# Designing a minibinder against Marinovum ketohydroxyglutarate aldolase

The target is ketohydroxyglutarate aldolase from Marinovum.

Target sequence: MSDVTLKIVLDDAHRDKSDEVCRALEAAGLRIEDSIPAIGVIFGTADSENLARVKQTRGVLEAEPEAQYQLPPFDSDQPQ

Starting binder: DELIRITSFNFTPKEDGSVIVAVRLSDGRRGVLSQDEDGNWMLYLDKRILPFEAPKSLNRIESIEDIIELLYYAGKVINQQ

Predicted starting complex, target first:
Amino acid sequence: MSDVTLKIVLDDAHRDKSDEVCRALEAAGLRIEDSIPAIGVIFGTADSENLARVKQTRGVLEAEPEAQYQLPPFDSDQPQ
Amino acid sequence: DELIRITSFNFTPKEDGSVIVAVRLSDGRRGVLSQDEDGNWMLYLDKRILPFEAPKSLNRIESIEDIIELLYYAGKVINQQ
């Protein structure tokens, strides 16, 4: 079993219908961990076998792995 | 005073031309960068909305390099809180 943590972005037509989309996402296998309804973003974890169902859920613009790009360390601020 | 850095991100171009950028911080927190109708950037972190200053050229994201530059400014604001 391999879990993938996903960021879900709702399309504009469903931005105000997050409860409806959340129910459909759960039925597709997403375990919802967090959401920001004001901007149509949902975070959750799904088994990799369910990725296609999550991505194809009505109202989902995109479903992407949360950590898609890694940033190298860079020299940090100094106390100034 | 531990430095907090953005360690990873993803992004989603939206239908209206704006871009949503999700980030993970070195302390494990999630943040989301979003644009208002004028293209100005805001950071959603800890259930708060933190406006921050970035060069106006970044109001239109045209490449991943633009996003990486944006994250430099967001990281400064995160560490100024």
């Amino acid at each position: 079993m391999s879990d993938v943590t996903l960021k879900i972005v709702l399309d504009d037509a469903h931005r105000d219908k997050s409860d409806e989309v959340c129910r459909a996402l759960e039925a597709a296998g997403l375990r919802i961990e967090d959401s920001i309804p004001a901007i149509g973003v949902i975070f959750g974890t799904a088994d990799s076998e369910n990725l296609a169902r999550v991505k194809q859920t009505r109202g989902v613009l995109e479903a992407e792995p949360e950590a898609q790009y890694q940033l190298p360390p860079f020299d940090s601020d100094q106390p100034q | 005073d531990e430095l907090i850095r953005i360690t990873s991100f993803n992004f989603t171009p939206k239908e209206d031309g704006s871009v949503i950028v999700a980030v993970r911080l070195s302390d494990g927190r999630r943040g989301v960068l979003s644009q208002d109708e004028d293209g100005n950037w805001m950071l959603y972190l800890d259930k708060r909305i933190l406006p921050f200053e970035a060069p106006k050229s970044l109001n239109r994201i045209e490449s991943i390099e633009d996003i990486i530059e944006l994250l430099y400014y967001a990281g400064k604001v995160i560490n100024q809180q």

All structures and binding effects here come from computation rather than experiment.

## Asn10Arg + Arg30Lys + Tyr44Leu

In the starting binder, the first baseline, Asn10 hydrogen-bonds to target Lys7 and the backbone of Pro65 and Glu66. Binder Arg30 forms salt bridges with target Glu33 and Glu66, and binder Tyr44 rests on target Ile36 and Ile39. What happens when all three change?

Result: The variant underperforms badly in silico, with no reliable bound structure. A long, positive arginine may fit poorly beside target Lys7, but any of the mutations could be responsible.

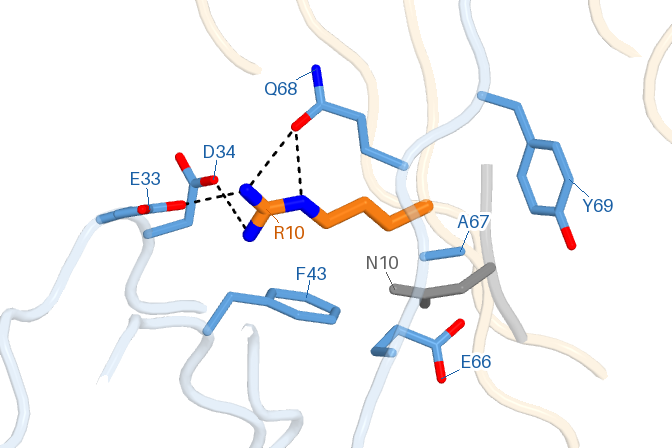
Asn10Arg near target Glu66, Ala67 and Gln68, with the old side chain gray, the new one orange and target residues blue. Each close-up shows one of several predicted models, with close polar atoms joined by dashes; the text counts only contacts that most of the models share.

## Asn10Arg + Thr12Ile + Leu71Ile

Like Asn10, binder Thr12 hydrogen-bonds to target Lys7, while the binder's helical Leu71 only grazes the target's own Leu71. How does arginine at 10 fare alongside two isoleucines?

Result: Predicted affinity falls steeply, and the binder's placement is again uncertain. Asn10Arg is the shared suspect, though isoleucine also lacks threonine's hydrogen-bonding hydroxyl.

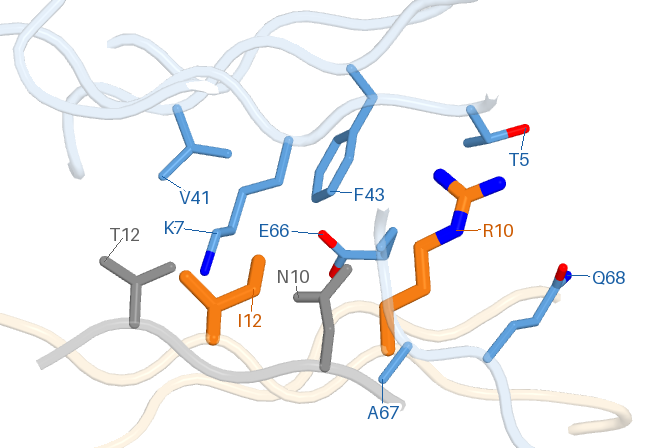
Asn10Arg and Thr12Ile, with target Lys7, Phe43 and Glu66.

## Leu3Ile + Phe11Tyr + Arg30Ile

Binder Leu3 makes no lasting target contact, Phe11 lies against target Tyr69, and Arg30 touches target Phe43 besides forming its salt bridges. What do these three replacements do?

Result: Predicted binding is reduced. Binder Ile3 stays clear, Tyr11 keeps target Tyr69, and Ile30 retains only target Phe43. The lost charge pairing is the likeliest cause.

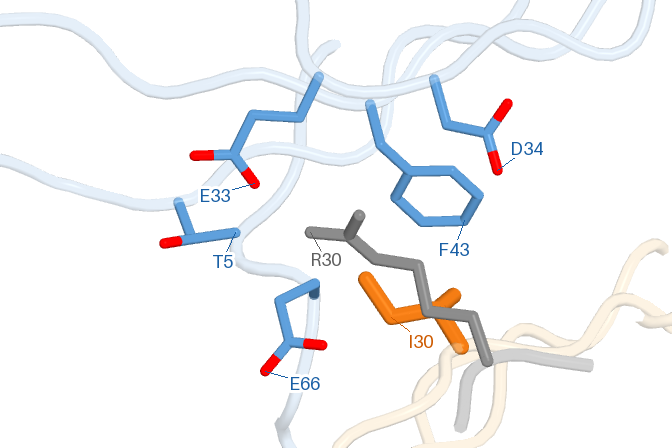
Arg30Ile beside target Glu33, Asp34, Phe43 and Glu66.

## Glu15Pro + Val77Phe

Binder Glu15, in a loop, touches target Leu61 and hydrogen-bonds to the backbone of target Asp12, close to that residue's negative charge. Binder Val77 sits in the helix, off the interface. How do proline and phenylalanine compare?

Result: Predicted affinity rises, and this variant becomes the baseline. Binder Pro15 keeps target Leu61, while Phe77 makes no stable target contact. Binder Arg30 adds a salt bridge to target Asp34, and binder Ile49 meets target Ile39, though some other packing is lost. Relieving charge repulsion may help, but neither mutation is tested alone.

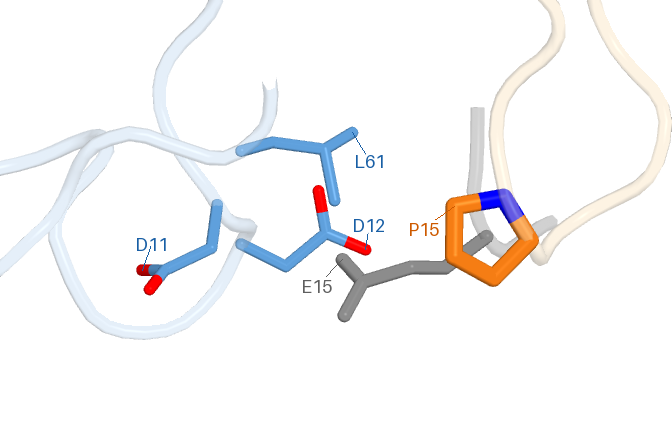
Glu15Pro near target Asp11, Asp12 and Leu61.

## Thr7Trp

Binder Thr7, in the first strand, pairs backbone to backbone with target Leu71. Does a much larger side chain matter here?

Result: Predicted binding is essentially unchanged, so the baseline stays. Binder Trp7 keeps the same hydrogen bonding, probably because it needs only the main chain.

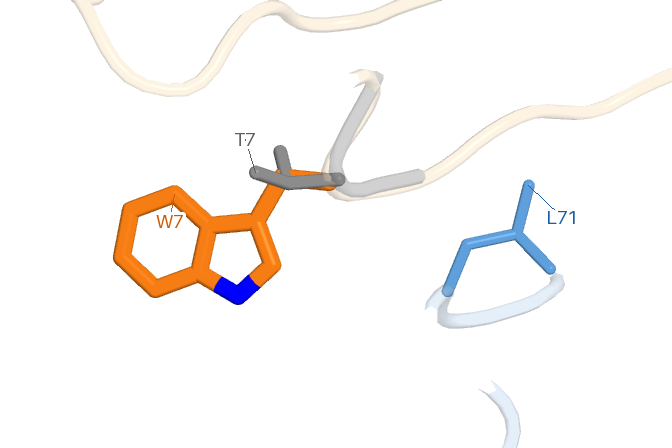
Thr7Trp beside target Leu71.

## Arg24Leu

Binder Arg24, in the second strand, lies against target Glu66 and forms a salt bridge with it. What follows from removing its charge?

Result: The variant performs about as well in silico and is not adopted. Binder Leu24 contacts target Glu66 and Ala67. The new packing may offset the lost bridge, and binder Arg30 still pairs with that glutamate.

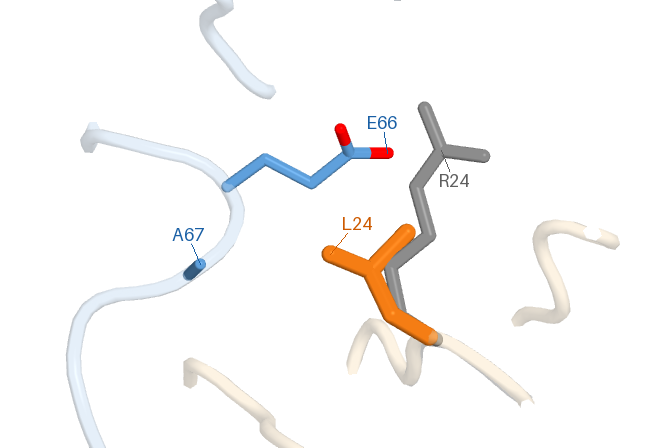
Arg24Leu with target Glu66 and Ala67.

## Phe11Ile + Arg30Ile

Binder Phe11 rests on target Tyr69, and binder Arg30 now bridges to target Glu33, Asp34 and Glu66. How does isoleucine serve at both positions?

Result: Predicted affinity falls sharply. Binder Ile11 merely brushes target Lys7, Glu64 and Tyr69, and Ile30 keeps only target Phe43. The drop exceeds that of the earlier Arg30Ile variant, which kept a ring at 11, suggesting that the ring matters, although the baselines differ.

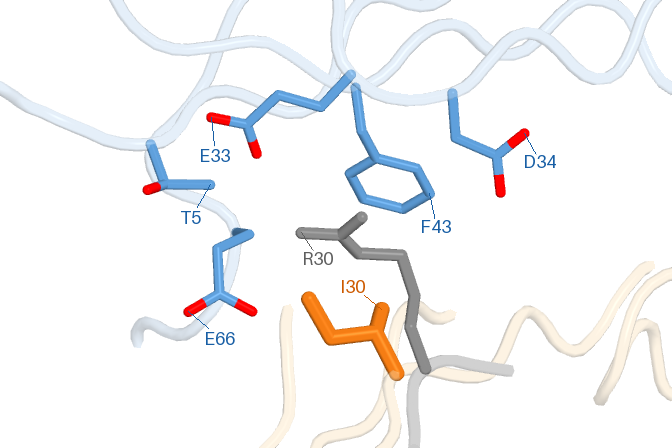
Arg30Ile among target Glu33, Asp34, Phe43 and Glu66.

## Thr12Phe

Binder Thr12 hydrogen-bonds to target Lys7 and Glu64 and touches Val9 and Glu62. What is the effect of an aromatic ring here?

Result: Predicted binding is greatly reduced. Binder Phe12 contacts target Val9, Leu61 and Glu62 but makes no hydrogen bonds, and binder Asn10 loses its bonds to target Lys7 and the Glu66 backbone. Extra hydrophobic surface apparently cannot replace a small polar group among these charges.

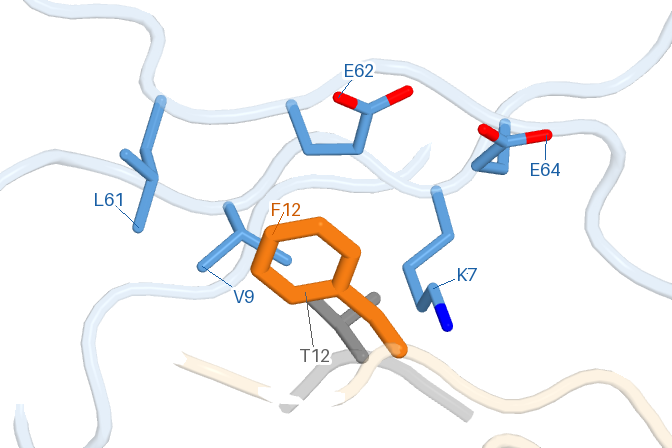
Thr12Phe with target Lys7, Val9, Leu61, Glu62 and Glu64.

## Ala22Ile

Binder Ala22, in the second strand, sits against target Lys7 and Phe43. How does a larger, branched side chain fare?

Result: The variant underperforms in silico. Binder Ile22 keeps those contacts and reaches target Glu66. Binder Phe11 and Thr12 gain hydrogen bonds, but Asn10 loses those to target Lys7 and Glu66. The added bulk probably disturbs the fit of the neighbouring strand.

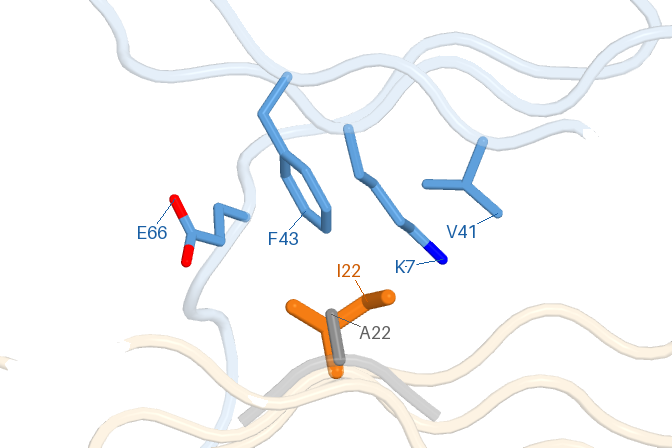
Ala22Ile with target Lys7, Val41, Phe43 and Glu66.

## Phe9Leu + Arg30Ser + Ser34Glu

Binder Phe9 pairs with the backbone of target Gln68 and Tyr69, its ring against Tyr69 and Leu71. Binder Arg30 holds its salt bridges, and Ser34 skims target Ile39. What does this combination do?

Result: Predicted affinity falls heavily, and no dependable complex emerges. Losing both the ring and the positive charge could explain this, but the effects cannot be separated.

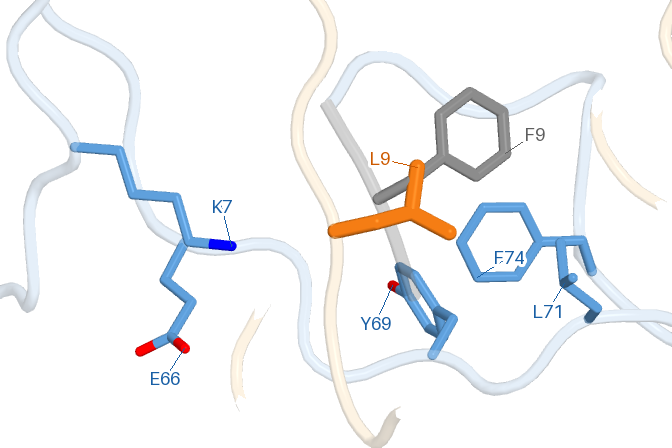
Phe9Leu near target Tyr69, Leu71 and Phe74.

## Thr7Val

Binder Thr7 bonds to target Leu71 through its backbone. What happens when its hydroxyl becomes a methyl group?

Result: Predicted binding holds steady, and the baseline stands. Binder Val7 preserves the pairing, as tryptophan does, so the side chain seems to matter little.

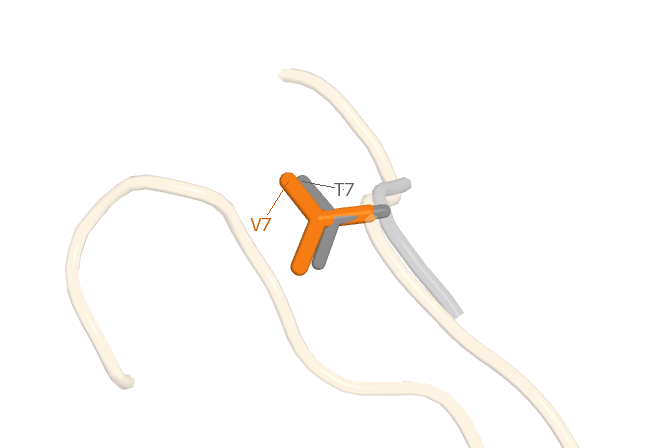
Thr7Val, with no target residue near enough to be drawn.

## Arg5Glu + Asn10Ser + Pro13Arg

Binder Arg5 touches target Pro73 and hydrogen-bonds to its backbone. Binder Asn10 bonds to target Lys7, Pro65 and Glu66, while Pro13, in the same strand, has no regular target partner. How do these changes play out?

Result: The variant outperforms the baseline in silico and replaces it. Binder Glu5 bonds to the backbone of target Phe74, and Arg13 stays off the target. Binder Ser10 keeps asparagine's hydrogen bonds and adds backbone pairing with target Glu66. Binder Phe11 and Thr12 gain bonds to target Lys7 and Glu62, respectively. A smaller residue at 10 and the removal of a proline may let the strand settle closer, but no mutation is isolated.

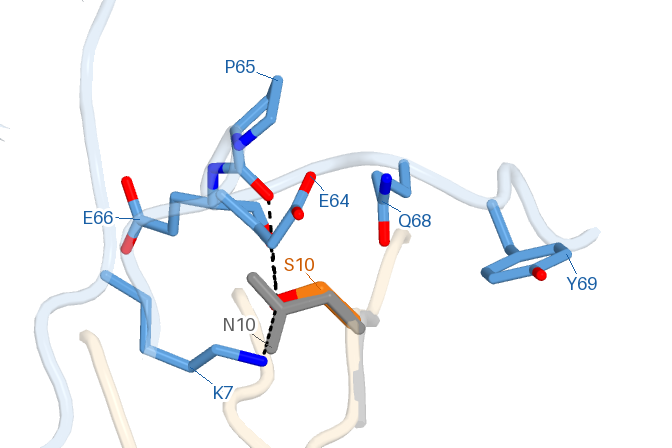
Asn10Ser with target Lys7, Pro65, Glu66 and Gln68.

## Glu5Gln + Phe9Ser + Ser34Ala

Binder Glu5 contacts target Phe74, Phe9 covers target Tyr69 and Leu71, and Ser34 lightly touches target Ile39. What comes of changing them together?

Result: Predicted binding is much reduced. Binder Gln5 lets go of the target, while Ala34 still grazes target Ile39. Binder Ser9 keeps only backbone pairing with target Tyr69, and binder Ile6 loses target Leu71. Stripping this hydrophobic patch is the probable main cost.

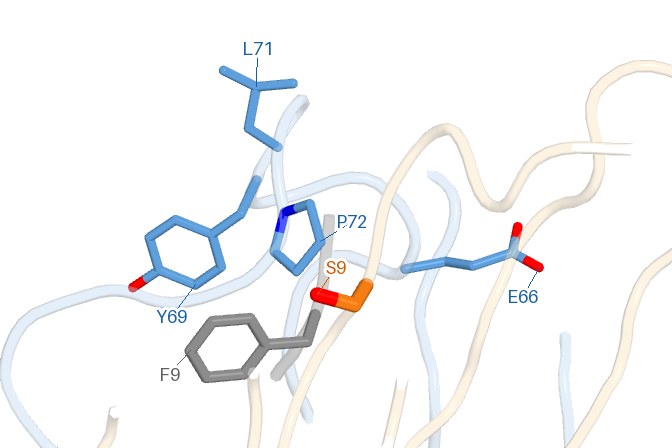
Phe9Ser beside target Tyr69, Leu71 and Pro72.

## Glu5Ala + Lys14Leu + Arg24Met

Binder Glu5 bonds to the backbone of target Phe74, Lys14 hovers near target Asp12 and Leu61, and Arg24 bridges to target Glu66. How do three nonpolar replacements perform?

Result: The variant underperforms by a wide margin in silico. Binder Ala5 has no lasting contact, Leu14 only brushes target Val9 and Leu61, and Met24 scarcely reaches target Glu66. Polar interactions seem to be surrendered for little packing. Since leucine is tolerated at 24, losing that charge alone is an unlikely explanation.

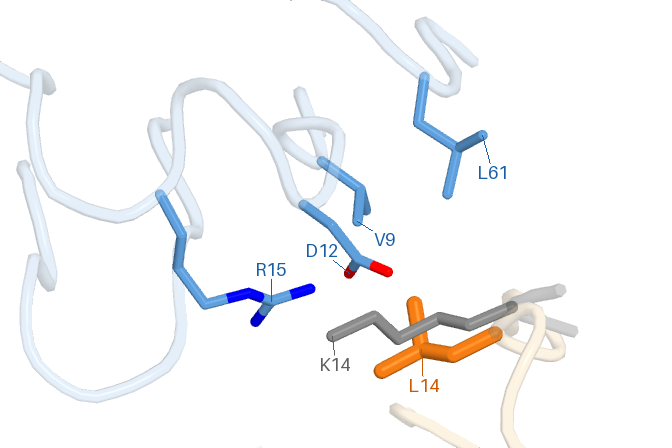
Lys14Leu near target Val9, Asp12, Arg15 and Leu61.

## Phe11Tyr + Pro15Leu

Binder Phe11 lies on target Tyr69 and bonds through its backbone to Lys7, while binder Pro15 rests on target Leu61. What do tyrosine and leucine change?

Result: Predicted affinity stays about level, and the baseline is retained. Binder Tyr11 keeps both interactions, suggesting that either ring serves. Binder Leu15 has less contact with target Leu61, perhaps balanced by a salt bridge from binder Lys14 to target Asp12.

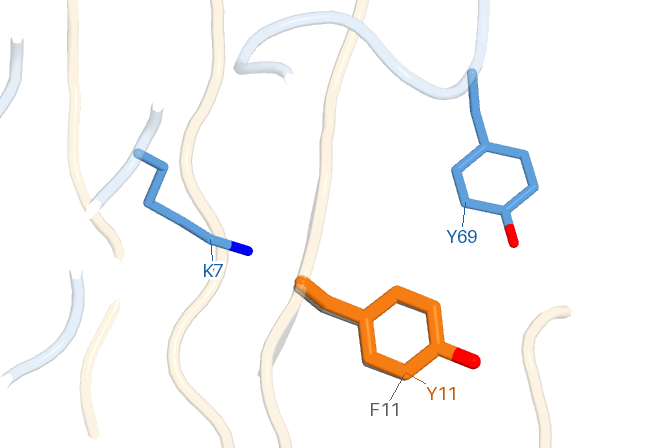
Phe11Tyr with target Lys7 and Tyr69.

## Asp1Gly

Asp1, at the binder's N-terminus, has no persistent contact with the target. What does removing its side chain do?

Result: Predicted binding is improved, making this the new baseline. Binder Gly1 is equally detached, so the contacts do not explain the gain.

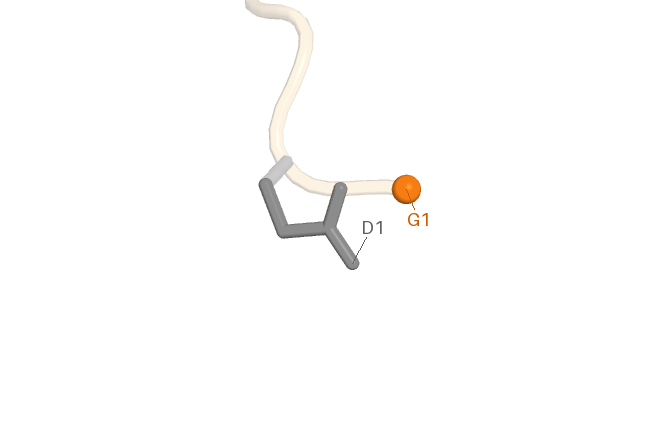
Asp1Gly, with the old binder overlaid on the new pose and no target residue close enough to draw.

## Ala22Ser

Binder Ala22 nestles against target Lys7 and Phe43. What difference does a hydroxyl make?

Result: Predicted affinity falls, so alanine stays. Binder Ser22 keeps target Phe43 and hydrogen-bonds to the Glu66 backbone, but both it and binder Phe11 lose their interactions with target Lys7. Taken with Ala22Ile, this suggests a site suited to something both small and nonpolar.

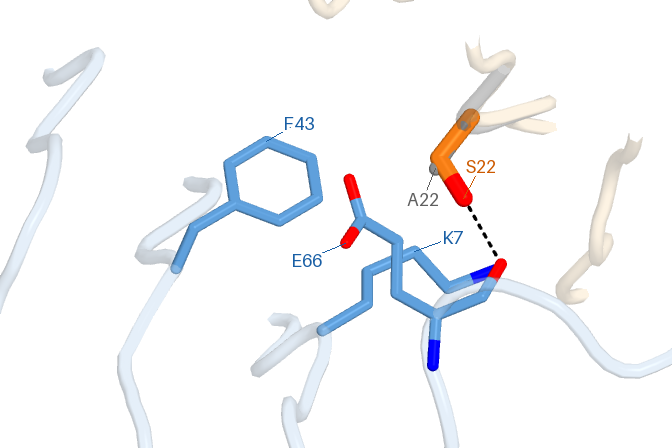
Ala22Ser with target Lys7, Phe43 and Glu66.

## What this target wants from a binder

The best design carries Asp1Gly + Arg5Glu + Asn10Ser + Pro13Arg + Glu15Pro + Val77Phe. It far outperforms the starting binder in silico, and its interface is predicted with confidence.

Final binder: GELIEITSFSFTRKPDGSVIVAVRLSDGRRGVLSQDEDGNWMLYLDKRILPFEAPKSLNRIESIEDIIELLYYAGKFINQQ

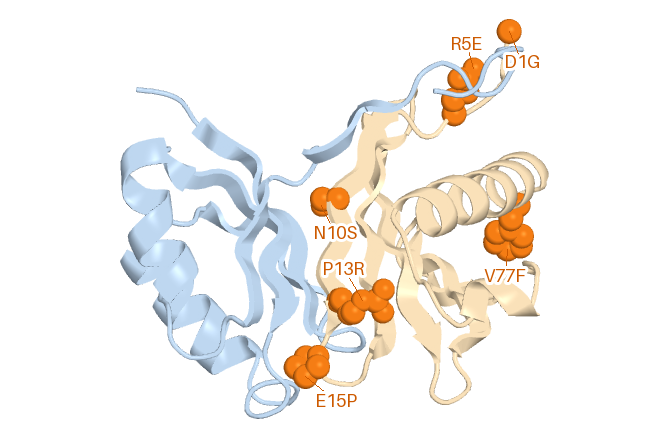
The final complex, with the target pale blue, the binder pale orange and side chains that differ from the start as orange spheres.

The predictions favor a binder strand that pairs with the target backbone at Gln68, Tyr69 and Leu71. Binder position 7 tolerates varied side chains, whereas 9 and 11 appear to need aromatic rings against target Tyr69, with 9 also covering Leu71. Small polar residues suit binder positions 10 and 12, bonding with target Lys7, Glu62 and the Pro65–Glu66 backbone.

Nearby, the predictions favor alanine at binder position 22, against target Lys7 and Phe43, and arginine at 30, facing target Glu33, Asp34 and Glu66. Binder position 24 accepts arginine or leucine, and an uncharged residue at 15 appears to suit the area around target Asp12 and Leu61. Binder Ile20, Val32, Tyr44 and Ile49 cover the target's hydrophobic Ile36, Ile39, Val41 and Phe43, though none is tested alone.

The clearest things to avoid are a bulky hydrophobic residue at binder position 12 and added size or polarity at 22. Arginine at 10, loss of either aromatic ring, and replacement of Arg30 or Glu5 also accompany weaker predicted binding, but only in combination with other mutations.